The binder covers a surface of a NifU family protein from Nannocystaceae where a helix lies beside a set of strands. Both carry charged side chains mixed with nonpolar ones. All structures and outcomes described here come from a model's predictions, and none has been measured in an experiment.

Target sequence: MLDGEALIERVREVLAECRPMIQQDGGDLHLLDIKDDIVHVALSGNCIGCPSSQATLKQGIEKRLRLRIPQIKGVASPQLQ

Starting minibinder, 84 residues: HIRELLNDARAAIQYYFQRYKKASVKDLIDMRNSLMRGFRYFRRAVRREYKKMSKKDRREARIILRKYRRLIRLVEREIKRKMN

The two are predicted to dock like this:
């Protein structure tokens, strides 16, 4: 079980593994916050107006996070503001 | 590692800065709390890595810390404005 700073460091490691693939497709990924074991990220890139593409990326990030850090409950992307 | 830390902090500050004026009071409270968590983590991470950082990265970290504090203050003011 990880908490506080240790959880953030593990999450940052996993996101760093995801980031090259997202950047290769013209997007970007940034960690915004971790709250209640939910990882909040900012996704940006070519296809900001393509909600299904962003949903697919979010689901892939979540799958990898939960595989590597089982305590993670989900990923949130505040796409909208 | 330190460059990613700086980049993530800058992106989070930019993300919330671009959005706080349009946010509901509920979202502003969430933003303030997220910014405080980010600020505390960033400050501790910089403190831990400070001796390994270049002078350029140290300067950048100080700027980011100032921007965190300023944005938190702006968000708190916006909460007050929208609650009244």
């Amino acid at each position: 079980m990880l908490d506080g700073e240790a959880l953030i460091e593990r999450v940052r490691e996993v996101l760093a593994e995801c980031r090259p693939m997202i950047q290769q497709d013209g997007g970007d990924l940034h960690l915004l916050d971790i709250k209640d074991d939910i990882v909040h990220v900012a996704l940006s890139g070519n296809c900001i107006g393509c909600p299904s593409s962003q949903a697919t990326l979010k689901q892939g990030i979540e799958k990898r996070l939960r595989l590597r850090i089982p305590q993670i409950k989900g990923v949130a992307s505040p796409q909208l503001q | 590692h330190i460059r990613e830390l700086l980049n993530d902090a800058r992106a989070a500050i930019q993300y919330y800065f671009q959005r706080y004026k349009k946010a509901s009071v509920k979202d502003l409270i969430d933003m303030r709390n997220s910014l405080m968590r980010g600020f505390r983590y960033f400050r501790r991470a910089v403190r831990r890595e400070y001796k390994k950082m270049s002078k350029k990265d140290r300067r950048e970290a100080r700027i980011i810390l100032r921007k965190y504090r300023r944005l938190i203050r702006l968000v708190e003011r916006e909460i007050k404005r929208k609650m009244n």

The binder's first helix meets R12 and R19 on the target helix and H30 and L32 in the strands. Its second helix meets target E5, I8, E9 and R12 on the helix and D33 in a strand. Each mutant is made from, and compared with, the best design so far, called the template.

Q: How does the binder fare with R19K + Y41W?

A: The mutant ranks lower. Binder position 19, on the first helix, has no lasting target contact as arginine or lysine. On the second helix, Y41 lies against target E5, I8, E9 and R12 and hydrogen-bonds to E9, whereas tryptophan touches only I8. That loss is a plausible cause, though the two replacements are not separated.

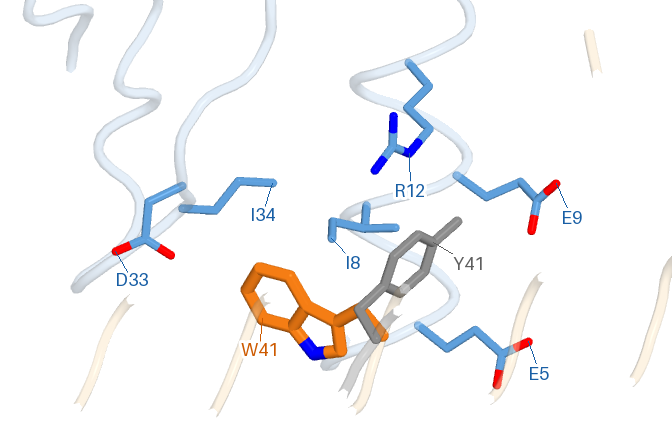
Y41W near target E5, I8, E9 and R12, with the old side chain in gray, the new one in orange and target residues in blue. These views use one predicted model apiece and draw its polar contacts as dashes; the text goes by what most predictions agree on, which may be fewer bonds.

Q: What does Y41K do?

A: It is predicted to be very harmful. The model can no longer place the binder with confidence. Lysine might seem to suit the acidic target E5 and E9, but it lacks a ring to cover I8 and may be repelled by R12.

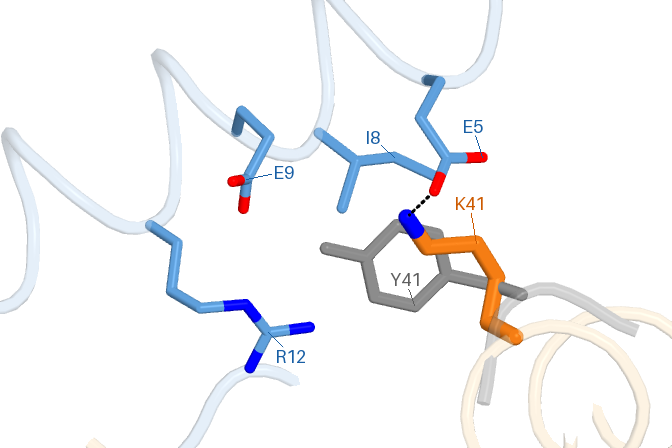
Y41K beside target E5, I8, E9 and R12.

Q: What about the opposite charge, Y41E?

A: By the model, this mutant is less likely to bind. Glutamate keeps contact with target I8 but gives up E5, E9 and R12. Tyrosine's combination of ring and hydroxyl seems to suit this mixed patch better than either charge.

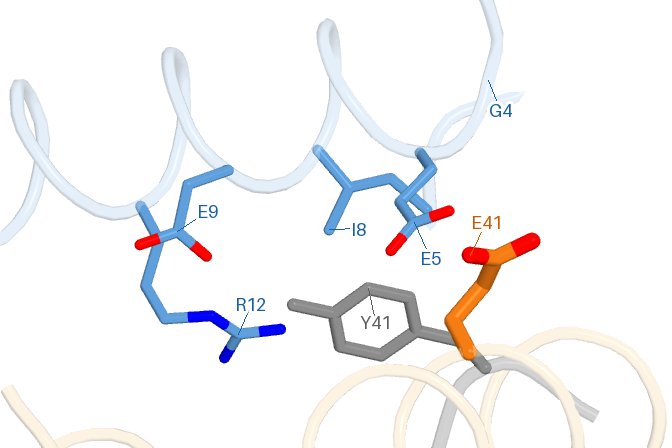
Y41E with target G4, E5, I8, E9 and R12.

Q: How does R19F, on the binder's first helix, compare?

A: It ranks below the template. Neither side chain keeps up a contact with the target, so the contacts do not explain the result.

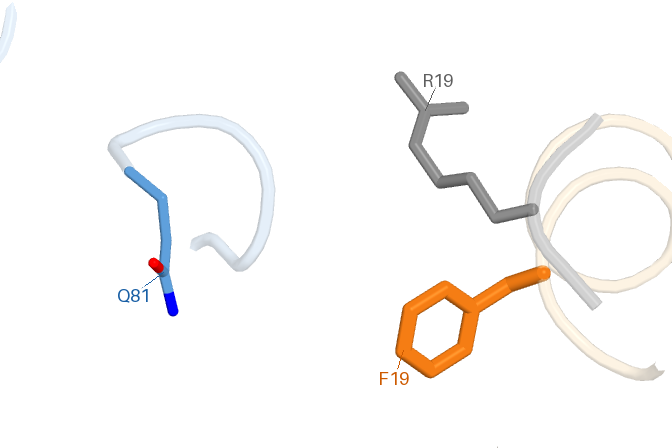
Binder R19F with target Q81.

Q: What happens with R37W, on the second helix?

A: The replacement is predicted to destabilize the complex greatly. Binder R37 forms a salt bridge with target D33, and with tryptophan no reliable binding arrangement emerges. A bulky neutral ring cannot supply that charge pairing and may also fit poorly.

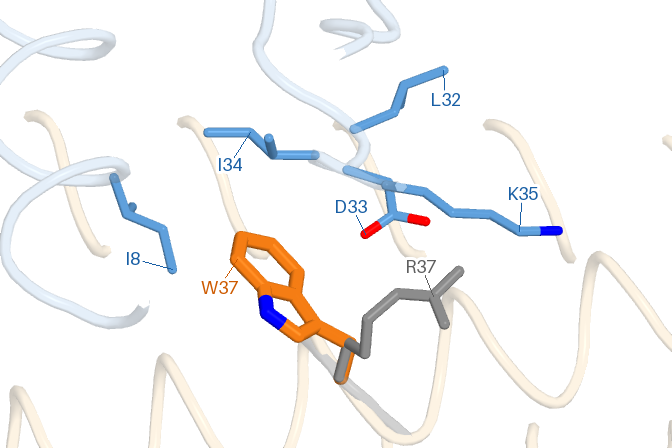
R37W laid onto the template's pose, near target L32, D33, I34 and K35.

Q: What is the effect of D27E, on the same helix?

A: It is predicted to be harmless but brings no gain, so it is not kept. Neither acid engages the target consistently, and the charge stays the same.

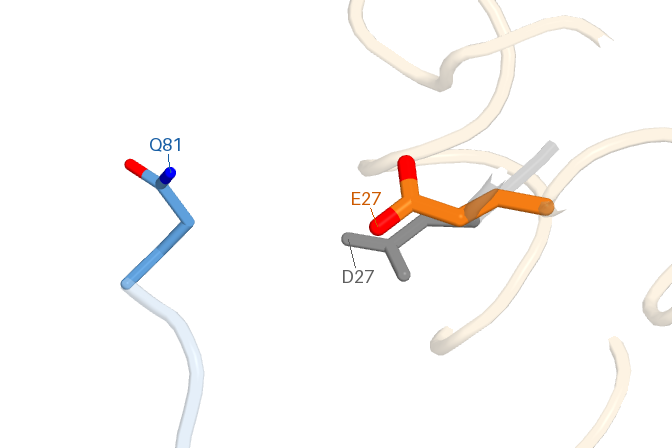
D27E with target Q81.

Q: How does D8N, on the first helix, turn out?

A: The mutant ranks far lower. Binder D8 makes salt bridges to target R12 and R19 and a hydrogen bond to H30, while the asparagine mutant cannot be placed reliably. Since asparagine is nearly the same size but neutral, the negative charge is probably what matters.

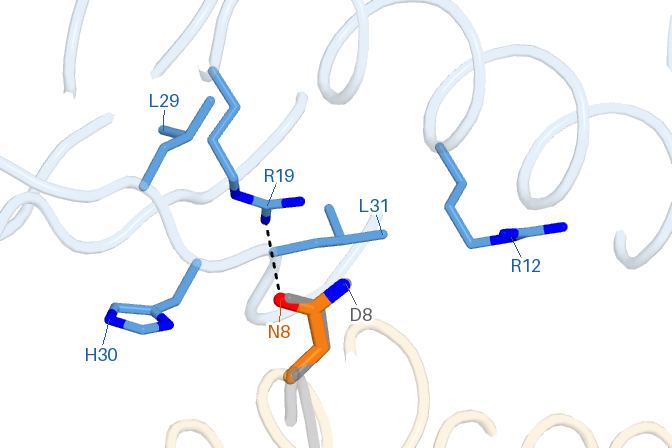
D8N among target R12, R19, H30 and L31.

Q: What comes of D8Y + A11I?

A: The model finds this mutant much less likely to bind. Its placement is uncertain, so no new contacts can be described. Tyrosine removes the charge that pairs with target R12 and R19, and isoleucine adds bulk where binder A11 rests on target H30. The lost charge could be enough, given D8N, and isoleucine's share is unknown.

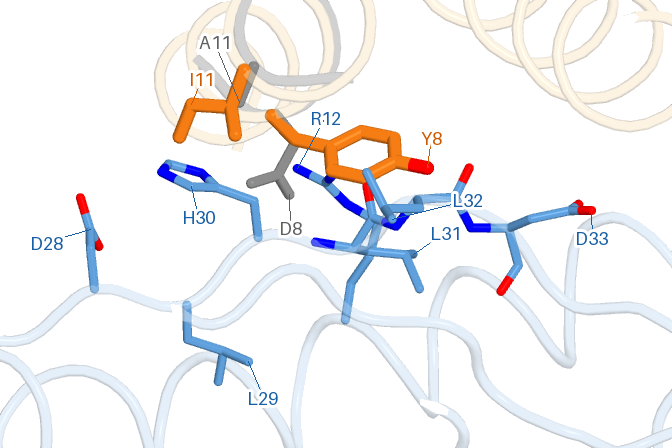
D8Y + A11I laid onto the template's pose, near target R12, H30, L31 and L32.

Q: What does A11V do?

A: It is predicted to be helpful, and the mutant becomes the template. Valine rests on target H30 as alanine does. Nearby, binder E4 gains close contact with target R19, and binder D8 with target H30 and L31. The modestly larger nonpolar side chain may seat the first helix more snugly.

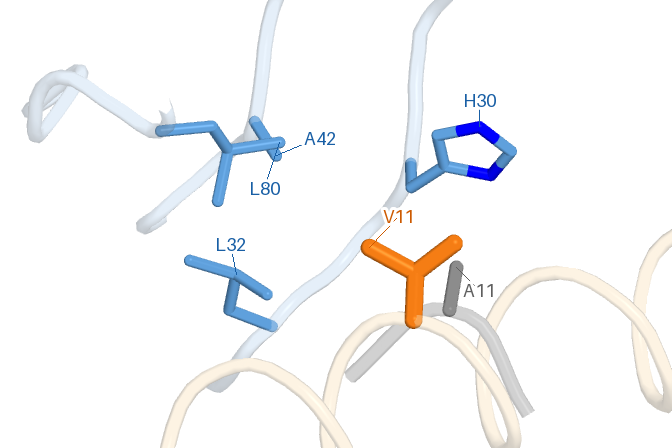
A11V with target H30, L32, A42 and L80.

Q: How does A12V + D30R fare?

A: The pair is predicted to be very harmful. In the template, binder A12 touches target L32, and D30 on the second helix forms a salt bridge with target K35. The mutant has no dependable placement. Valine may crowd L32 and arginine may repel K35, but neither effect is isolated.

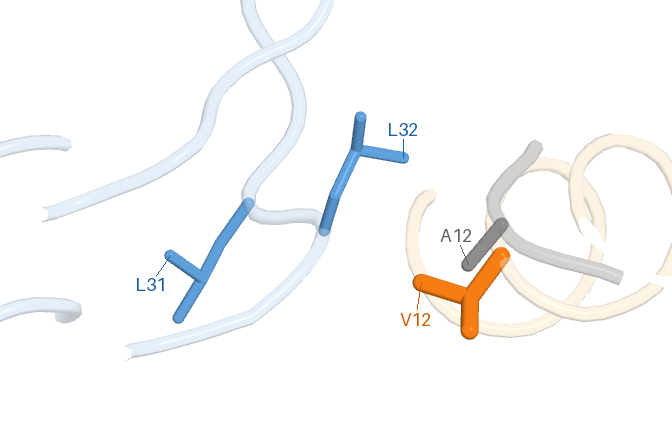
A12V beside target L31 and L32.

Q: What follows from E4F + L5Y, near the start of the first helix?

A: This mutant ranks far lower. Binder position 4 trades its salt bridge with target R19 for contact with A16. Y5 keeps leucine's contact with target R12 and also touches and hydrogen-bonds to E9. Meanwhile binder Y41 loses its hold on target E9 and R12 and picks up G4. The lost charge pair and competition between the tyrosines could both contribute.

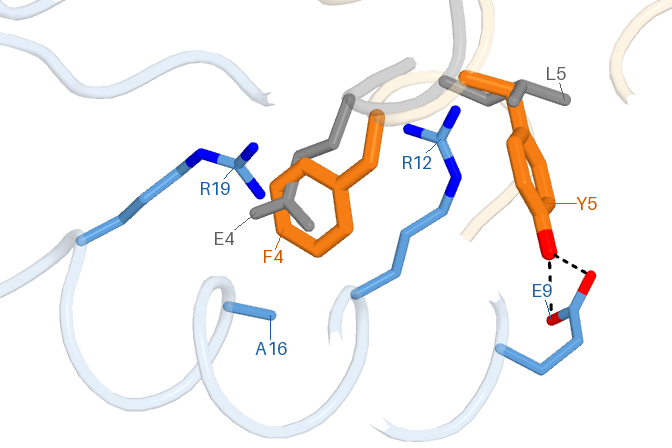
E4F + L5Y with target E9, R12, A16 and R19.

Q: What about R40Q, on the second helix?

A: The ranking is about the same, and the template keeps R40. Neither residue holds a target contact. Binder D8 loses its contact with target L31, apparently at little cost.

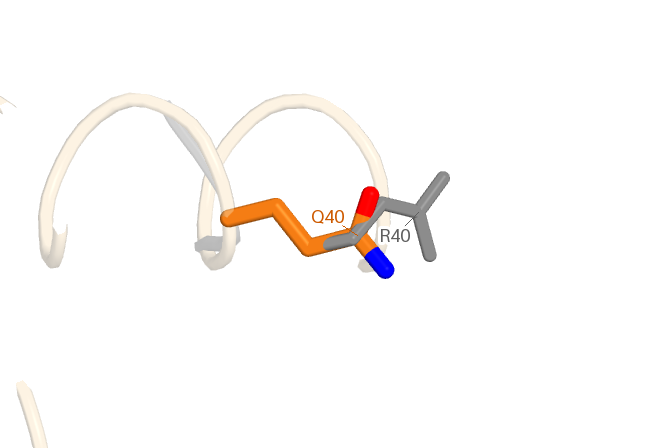
R40Q, with no target residue near enough to be drawn.

Q: How does R44Q compare?

A: It is predicted to be harmless, without improving on the template, which stays. Glutamine still lies against target E5 but loses arginine's salt bridge to it. That charge pair on the second helix therefore seems dispensable.

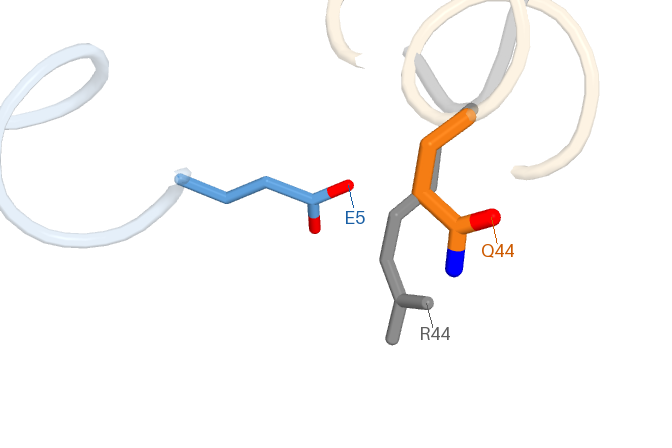
R44Q next to target E5.

Q: What happens with D8S?

A: Binding becomes far less likely, by the model. Aspartate engages target R12, R19, H30 and L31, whereas the serine mutant has no trustworthy placement. Like asparagine, serine can hydrogen-bond but carries no charge, which again suggests that the target arginines need an acid.

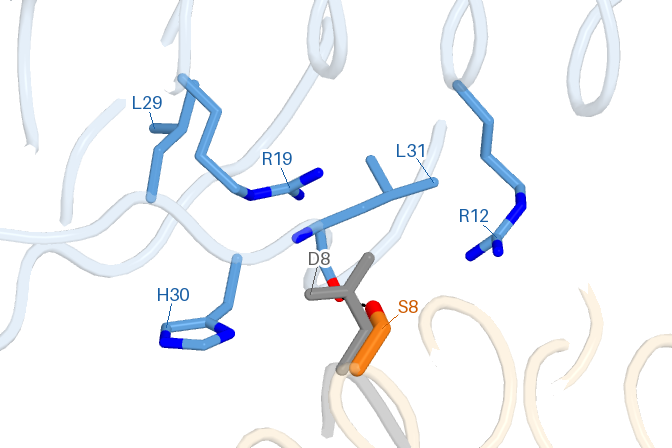
D8S among target R12, R19, H30 and L31.

Q: What is the effect of R37P + R48M?

A: Together they are predicted to destabilize the complex severely. The salt bridges from binder R37 to target D33 and from R48 to target E9 disappear, as does R37's contact with target K35, and neither new residue finds a lasting partner. The binder shifts, separating its D30 from target K35 and loosening its S34 from target D33. Proline may also distort the second helix, though the cost cannot be divided between the replacements.

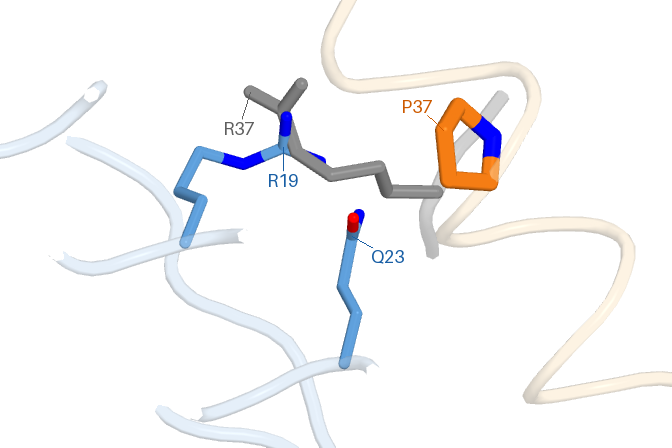
R37P with the old binder laid onto the new pose, showing target R19 and Q23.

Q: How does L5R + R37K turn out?

A: It ranks far below the template. Binder L5 lies against target R12, and arginine there gains a salt bridge to E9 but brings its positive charge close to R12. K37 keeps the bridge to target D33 and swaps contact with K35 for a hydrogen bond to the I34 backbone. Binder E4 and D8 also fit less closely against target R19 and L31, respectively. Repulsion at position 5 is a reasonable suspect, but K37 is not tested alone.

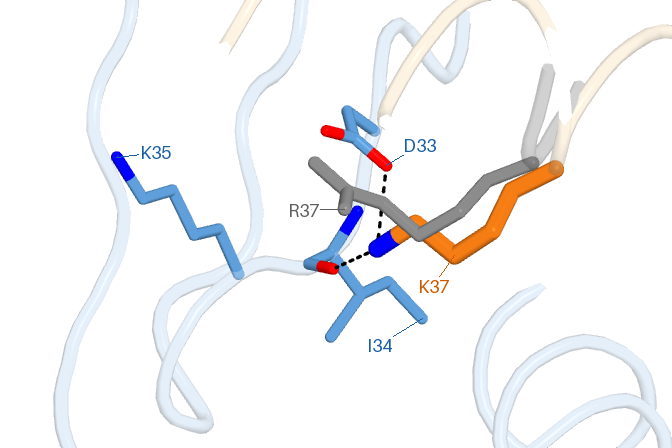
R37K with target D33, I34 and K35.

Q: What comes of E4D + F17G, both on the first helix?

A: The pair is predicted to stabilize the complex, and both replacements enter the template. D4 keeps glutamate's close contact and salt bridge with target R19, while binder position 17 has no regular target contact before or after. The contacts do not explain the gain, and neither replacement can take the credit alone.

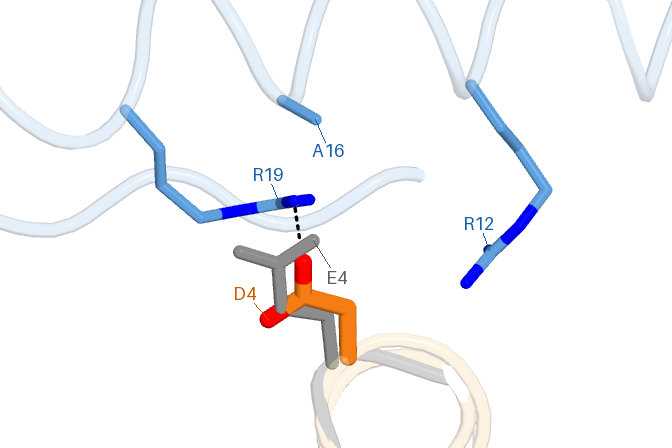
E4D near target R12, A16 and R19.

Q: What does S34A do on the second helix?

A: The mutant ranks about level with the template and is not carried forward. Alanine still touches target D33 but loses serine's hydrogen bond to it. The bond seems to add little, perhaps because binder R37 already pairs with D33.

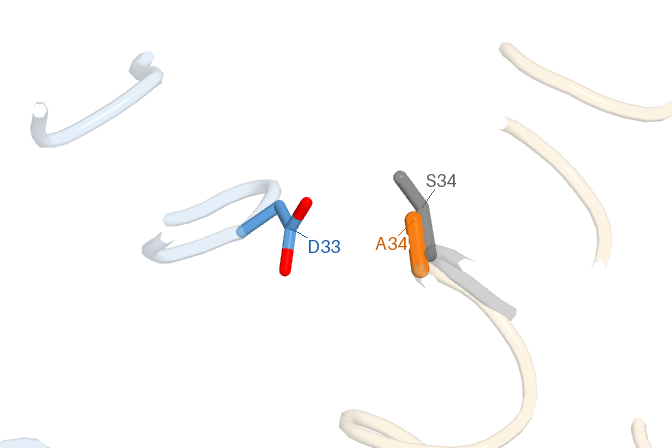
S34A beside target D33.

The best design overall carries E4D + A11V + F17G. It ranks far higher than the start, and the model is confident in its interface.

Final sequence: HIRDLLNDARVAIQYYGQRYKKASVKDLIDMRNSLMRGFRYFRRAVRREYKKMSKKDRREARIILRKYRRLIRLVEREIKRKMN

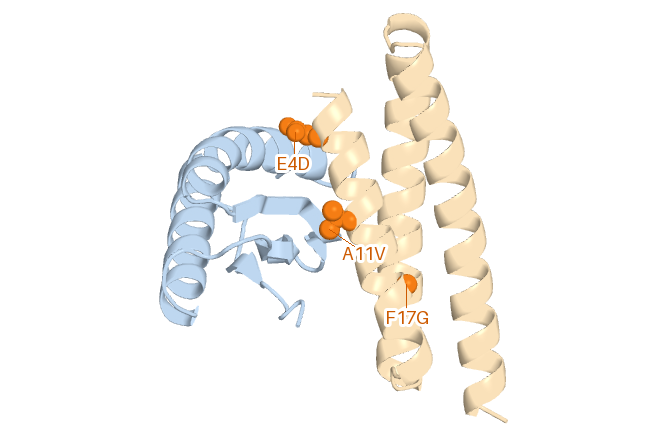
The final complex, with the target in pale blue, the binder in pale orange and side chains that differ from the start as orange spheres.

On the binder's first helix, the predictions favor acids facing the target's arginines: aspartate at 8 for R12 and R19, and an acid at 4 for R19. They prefer valine to alanine at 11, against target H30. The best design also keeps L5 against target R12, A12 against L32, and Y15 against L32, P78 and L80, although none of these is tested alone.

On the second helix, they favor tyrosine at 41, across target E5, I8, E9 and R12, and arginine at 37, opposite target D33. Binder D30 and R48 pair with target K35 and E9, with their separate value unknown, while binder positions 27, 34, 40 and 44 tolerate the mild replacements tried. By the model, the changes to avoid are neutralizing binder D8, putting a charge at 41, tryptophan at 37 or phenylalanine at 19. Evidence from paired replacements also argues against proline at 37, aromatic rings at 4 and 5, and positive charges beside target R12 or K35.